Designing a minibinder against a DUF4351 domain-containing protein

A surface that mixes hydrocarbon with charge poses a difficult problem. Covering its nonpolar side chains releases ordered water, but covering their polar neighbours removes water that the binder must replace with suitable partners. The DUF4351 domain-containing protein from Moorena presents such a site, with valines and isoleucines on helices that also carry glutamate, lysine, arginine and histidine.

The target sequence is: MPYVTSIERLARKEGIEEGILQNSRETLLEVLQVRFEDLPRELVDKINQIESVSVLKTLHRQGITIASLKEFQGWLDQLLSVEENRKLH

The starting binder, of 68 residues, is: SPEVELSSEERAELYRVAKRIIERAYETGDPEEGLRELKRYGRERGIEGSPNFQALLNMFYILFFDPQ

All structures and effects described here are computed, and none comes from experiment.

The binder engages the site with helices 1 and 3. On helix 1, R11 pairs with target E37, Y15 hydrogen bonds to target R35, and K19 and Y26 rest against target I64 and R61, respectively. Helix 3 lies across target T27, E30, V31, V34 and H60. Each round mutates the parent sequence, the best design so far, and is judged against it.

Round 1 introduces Y26F and L63M. In this model, the pair appears to leave the binder much worse at binding the target. In the parent, Y26 touches target R61, and L63 on helix 3 lies against target H60 and R61. The mutations remove a hydroxyl and replace a branched side chain with a flexible one. The variant has no reliable placement, so neither change can be singled out, and the parent stays.

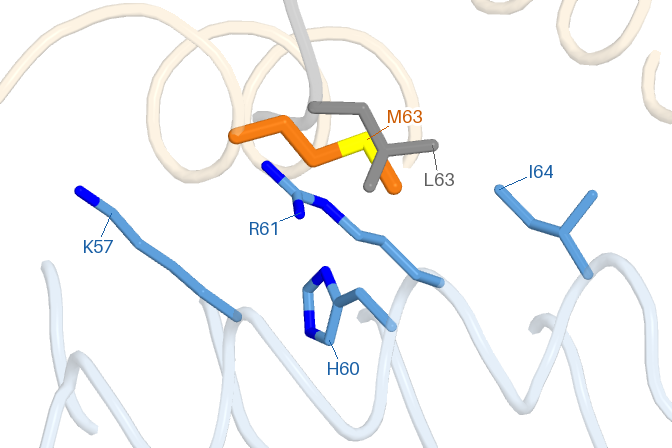
L63M beside target K57, H60, R61 and I64, with the old side chain gray, the new one orange and target residues blue. These views use one predicted model apiece and draw its polar contacts as dashes; the description keeps to bonds found in a majority of the models.

Round 2 combines P51N, I62Y and L63Q, all on helix 3. With these, the predicted association seems to deteriorate sharply. P51 only grazes target E30, but I62 sits against target T27 and H60, next to L63. A bulky ring and a polar amide may be poor substitutes for these aliphatic neighbours, although the modelled complex is too uncertain to show it.

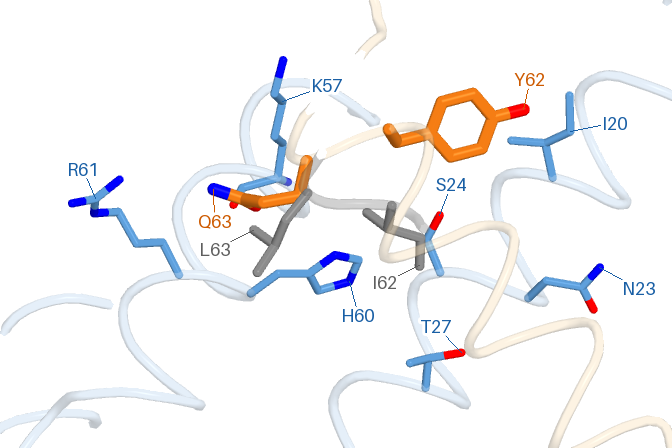
I62Y and L63Q near target I20, N23, S24, T27, K57, H60 and R61.

Round 3 makes R11K, N52A and D66L. The variant's predicted affinity increases. K11 keeps contact with target V34 but gives up the salt bridge to target E37, and A52 on helix 3 loses the hydrogen bond to target E30. In the loop after helix 3, D66 hardly reached the target, whereas L66 packs against target I20 and its backbone hydrogen bonds to target K57. This new anchor plausibly outweighs the lost polar contacts, though it is not tested alone. All three mutations enter the parent sequence.

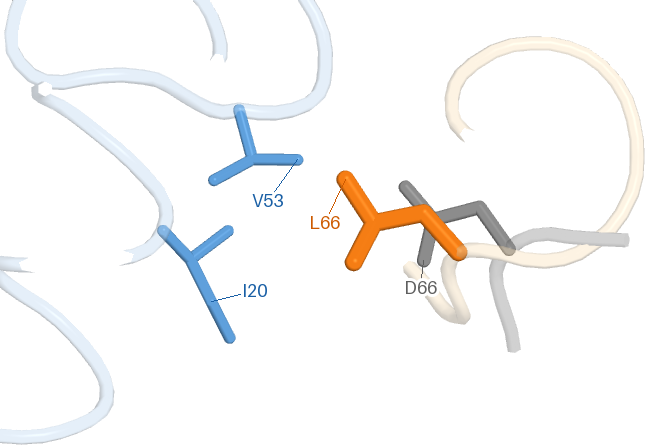
D66L beside target I20 and V53.

Round 4 tries N58K and I62V on helix 3. Carrying them, the binder is predicted to attach far less firmly. N58 hydrogen bonds to target N23 and T27, while K58 merely rests on T27. The shorter V62 keeps target H60 and picks up K57, but leaves S24 and T27. Both changes loosen the hold around target T27, a likely reason for the decline, and both are discarded.

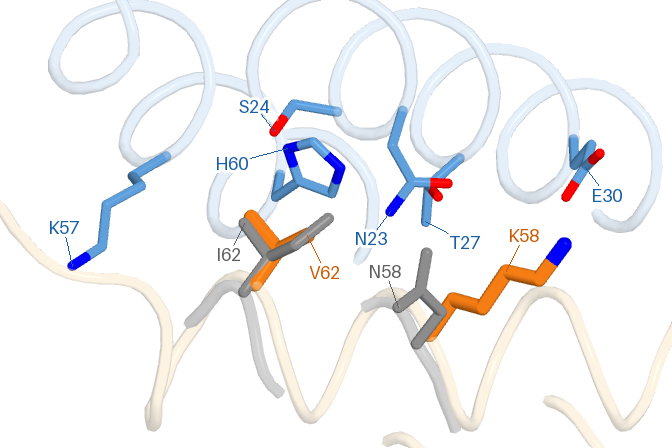
I62V and N58K among target N23, S24, T27, E30, K57 and H60.

Round 5 brings K19Y, Y26F and A52E. In this model, they appear to leave the binder far worse at binding. A ring replaces the lysine lying on target I64, and the ring beside target R61 loses its hydroxyl. E52 might also be repelled by target E30, which the original asparagine contacted. No dependable arrangement emerges to distinguish these effects.

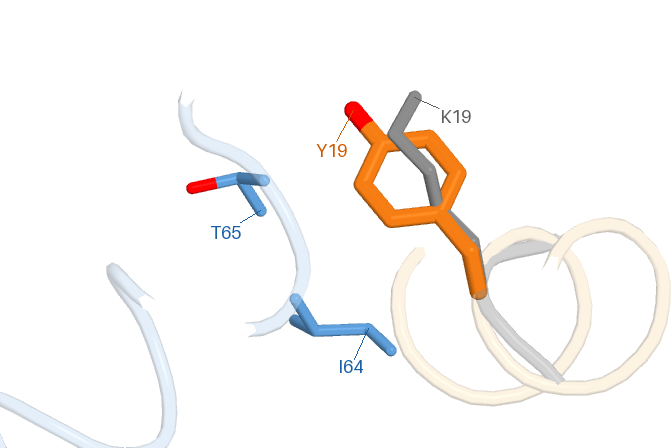
K19Y near target I64 and T65, with the variant laid onto the earlier design's pose.

Round 6 makes A52Q and A55M. With this pair, the modelled association seems to deteriorate severely. The parent's A52 brushes target V34, and A55 on helix 3 sits against target E30. Longer side chains may hold the helix away from the target, but the variant's position is unresolved and crowding remains a conjecture.

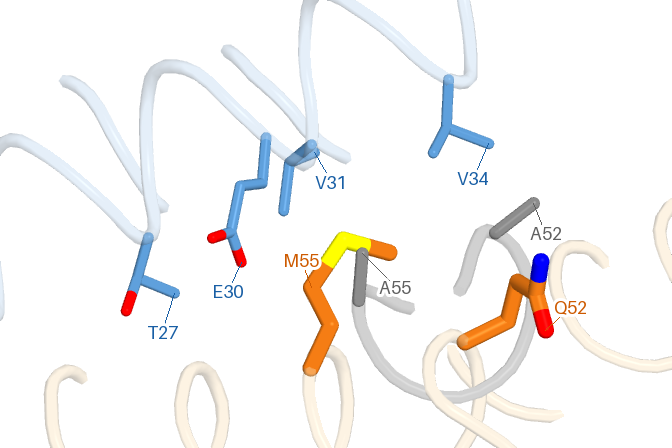
A55M and A52Q beside target T27, E30, V31 and V34.

Round 7 pairs Y15Q with Q68L. The variant's computed affinity decreases greatly. Y15 packs against target R35 and I64 and hydrogen bonds to both, in the latter case through the target's backbone. Q15 touches target V34 and R35 but loses these bonds and the reach to I64. At the binder's C terminus, L68 settles against target S54 and K57, which Q68 only skimmed. That gain apparently cannot replace an aromatic bridge between two target helices.

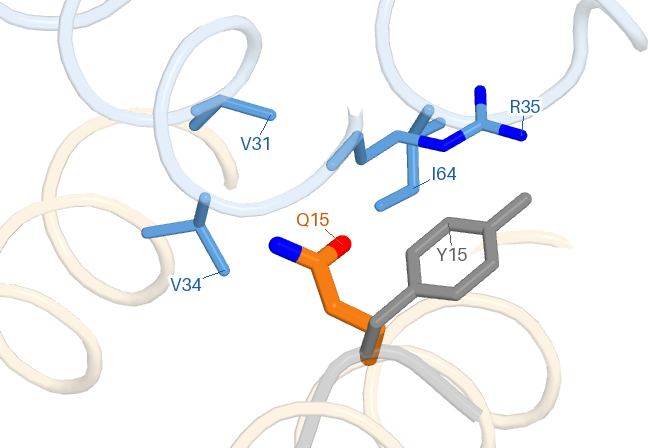
Y15Q among target V31, V34, R35 and I64.

Round 8 introduces I22V, A55K and Q68E. Carrying these, the binder is expected to attach much less firmly. V22 on helix 1 preserves the contact with target I64, and E68 gains a salt bridge to target K57. K55, however, only grazes target E26, T27 and E30. Although binder Y15 and I62 gain contacts, L56 and M59 lose target V31, and N58 loses its hydrogen bond to target T27. The long lysine may be displacing helix 3.

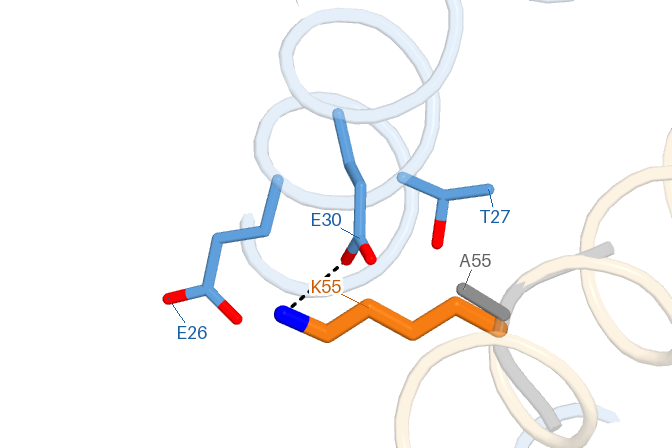
A55K near target E26, T27 and E30, with the old binder laid onto the new pose.

Round 9 combines I22D, A55P and L66A. In this model, they appear to leave the binder much worse at binding. D22 trades packing on target I64 for a salt bridge to target R61. P55 still touches target E30, though proline tends to distort helices. A66 keeps the backbone bond to target K57 but cannot reach I20. Despite some new packing elsewhere, binder Y15 loses its hydrogen bonds and L56 leaves target V31, suggesting a widely disturbed fit.

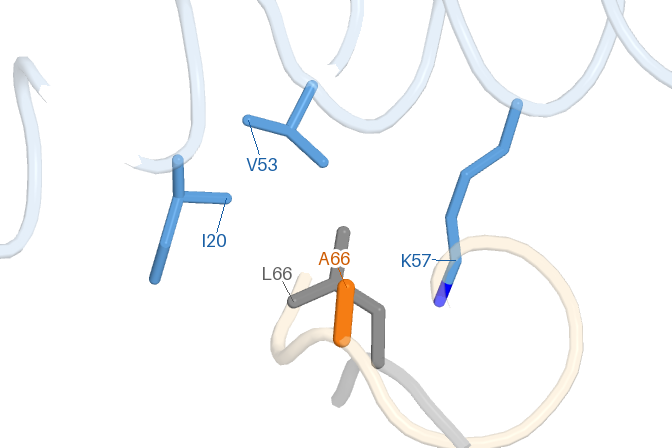
L66A beside target I20, V53 and K57.

Round 10 makes L63Y and L66Y. With both, the predicted association seems to deteriorate steeply. The leucines fit against target H60 and R61 and against target I20, respectively. Large, rigid rings may be too much for one or both spaces, but no trustworthy complex is available to check.

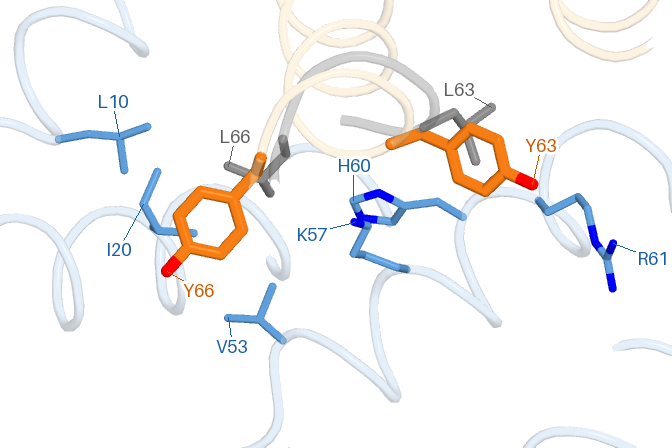
L66Y and L63Y near target L10, I20, V53, K57, H60 and R61.

Round 11 tries Y15Q with A55Q. The variant's predicted affinity decreases greatly. It removes the ring spanning target R35 and I64 and lengthens the side chain facing target E30. The model cannot place it with confidence, but the result agrees with earlier losses involving either position. The parent is still the round 3 design.

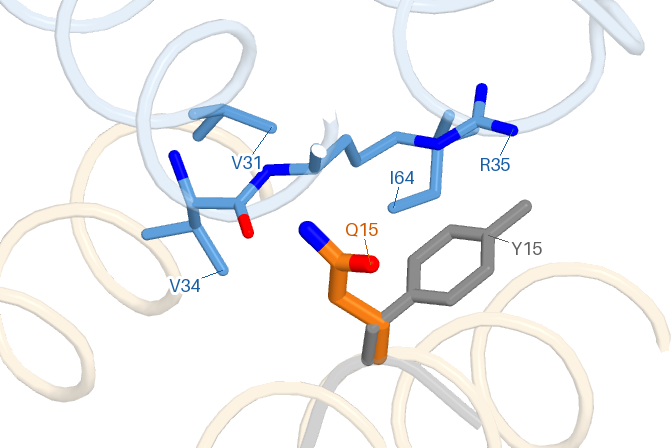
Y15Q near target V31, V34, R35 and I64, with the variant laid onto the earlier design's pose.

Round 12 introduces Y26F and L56F. Carrying them, the binder is predicted to attach more firmly. F26 rests on target R61 just as tyrosine did. On helix 3, L56 reached only target V31 in the parent, while F56 spans target V31, V34 and I64. Fuller coverage of this hydrophobic patch is the likeliest explanation, although the mutations arrive together. Both are carried forward, which also shows that Y26F, present in rounds 1 and 5, is not harmful in every setting.

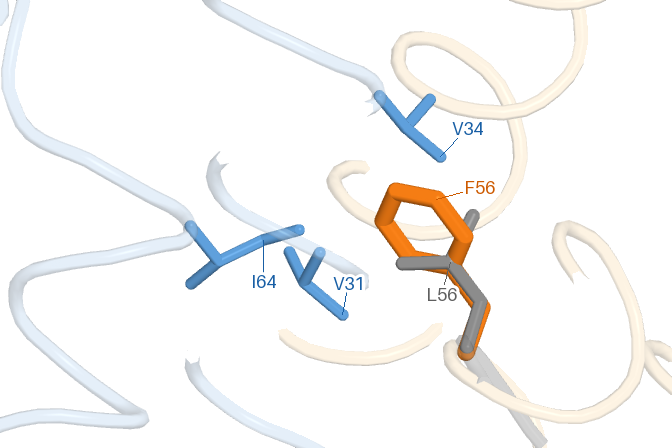
L56F among target V31, V34 and I64.

Round 13 makes K19Y and F26Q. In this model, the pair appears to leave the binder worse at binding. Y19 keeps target I64 and adds T65, and binder I62 gains target K57, but Q26 has no lasting contact. An aromatic face can lie along an arginine, and losing that support at target R61 probably outweighs the additions. Neither mutation is kept.

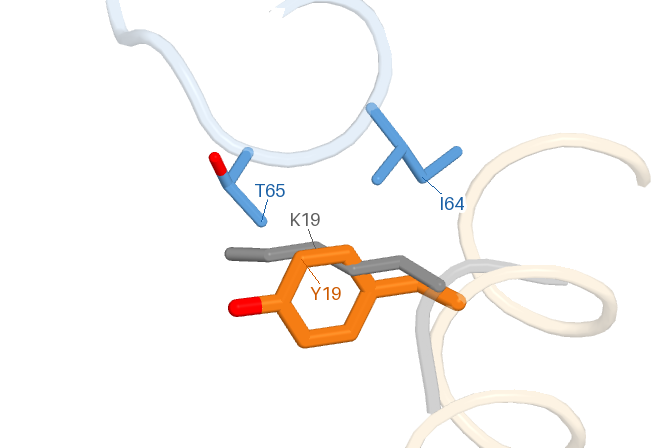
K19Y beside target I64 and T65.

Round 14 combines Y15W, F26Y and L66V. With these, the predicted association seems to hold. W15 loses the hydrogen bond to target R35 but retains the packing on R35 and I64 and the bond to the I64 backbone. Y26 stays on target R61, V66 keeps target I20 and K57, and binder K19 gains target T65. Preserving each side chain's character apparently suffices, but without a gain the parent stands.

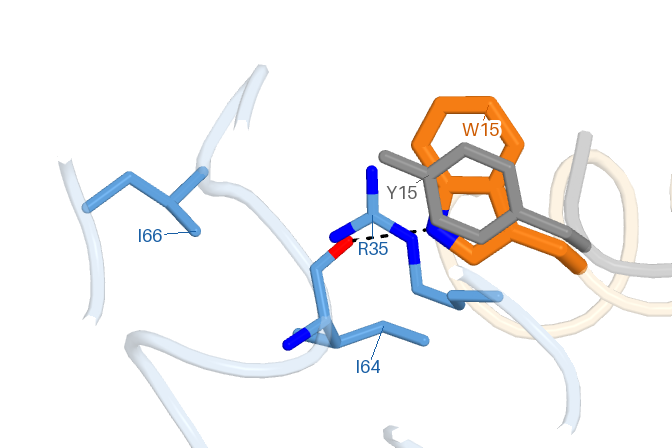
Y15W beside target R35, I64 and I66.

Round 15 pairs A55L with F56K. The variant's computed affinity decreases sharply. L55 extends from target E30 to T27 and V31, but K56 makes no steady contact with the patch that phenylalanine covered. Binder K11 also loses target V34, and N58 its packing on target T27. A charged amine is costly to bury against hydrocarbon, and the larger leucine may add crowding.

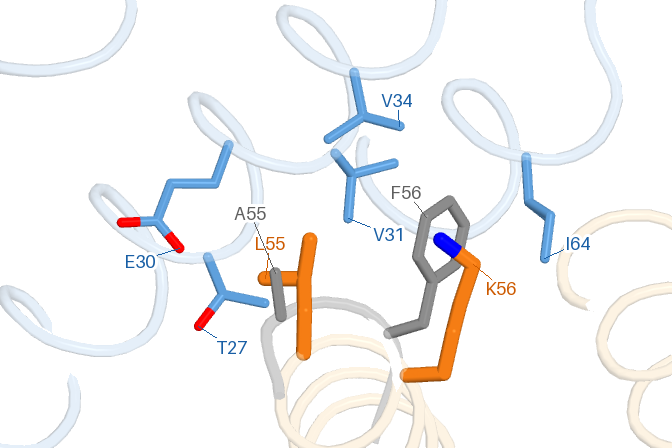
A55L and F56K among target T27, E30, V31, V34 and I64.

Round 16 makes M59F, I62T and L66M. Carrying them, the binder is expected to attach with about equal firmness. F59 on helix 3 adds target L28 to methionine's contacts with V31, H60 and I64. T62 keeps isoleucine's packing and hydrogen bonds to target N23 and T27. M66 touches target I20 and N23 but loses the backbone bond to K57. Binder A52, P67 and Q68 gain contacts, while N58 and L63 lose packing. The exchanges seem to cancel, and the parent is retained.

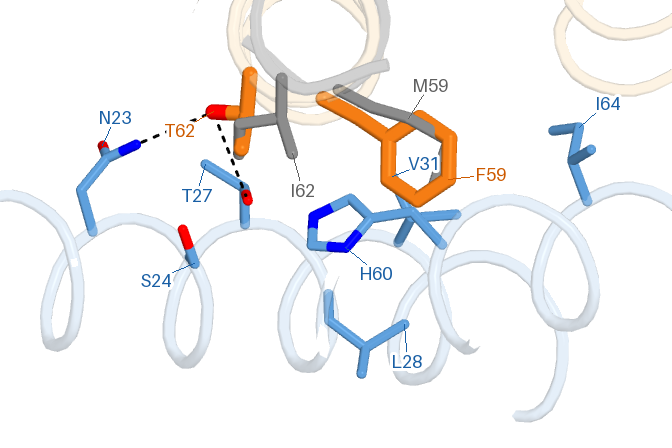
I62T and M59F among target N23, S24, T27, L28, V31, H60 and I64.

Round 17 introduces F26Y, M59N and L63V. In this model, they appear to leave the binder no better or worse at binding. Y26 remains on target R61. N59 still touches target V31 and I64 and now hydrogen bonds to the side chain and backbone of target H60, which may repay the cost of burying an amide. V63 keeps target H60 and R61, and both it and I62 gain backbone bonds to target K57. The parent stays.

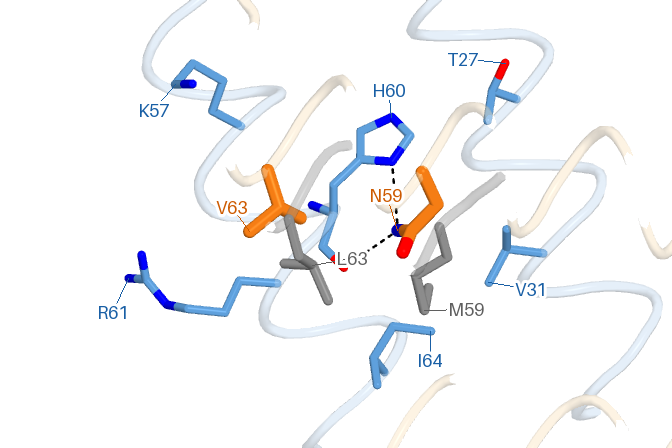
M59N and L63V among target T27, V31, K57, H60, R61 and I64.

Round 18 tries E23K and A55V. With these, the modelled association seems to deteriorate. E23 on helix 1 scarcely touches target T65, and K23 finds no stable partner. V55 keeps target E30 and adds V31, so the contacts do not explain the loss. Valine's weaker helix preference or its bulk may contribute, and the pair is not adopted.

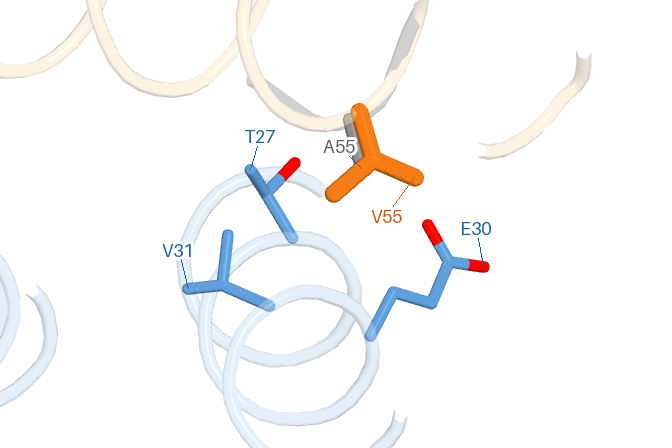
A55V beside target T27, E30 and V31.

The best design is that of round 12, carrying R11K, Y26F, N52A, L56F and D66L. It has a confidently modelled interface and is predicted to bind better than the starting binder.

Its sequence is: SPEVELSSEEKAELYRVAKRIIERAFETGDPEEGLRELKRYGRERGIEGSPAFQAFLNMFYILFFLPQ

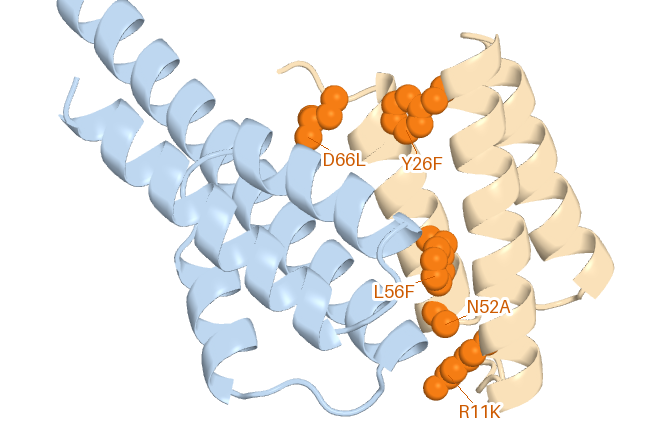
The final complex, with the target pale blue, the binder pale orange and side chains that differ from the start as orange spheres.

Because every round changes several residues, the lessons for individual positions are inferences. The predictions favor a binder that covers target V31, V34 and I64 with phenylalanine at position 56 and bridges target R35 and I64 with tyrosine or tryptophan at 15. They favor phenylalanine or tyrosine at 26 against target R61, and leucine, valine or methionine at 66 against target I20.

Along helix 3, the predictions favor alanine at 55, where every replacement belongs to a poorer variant, and asparagine at 58 beside target T27. Position 59 accepts methionine, phenylalanine or a hydrogen-bonded asparagine, position 62 isoleucine or threonine, and position 63 leucine or valine. They disfavor charge at 56, glutamine in place of the rings at 15 and 26, and tyrosine at 62, 63 or 66. New salt bridges do not rescue variants that lose packing, so in these models the target is best served by close nonpolar cover, with polar groups placed where they have a partner.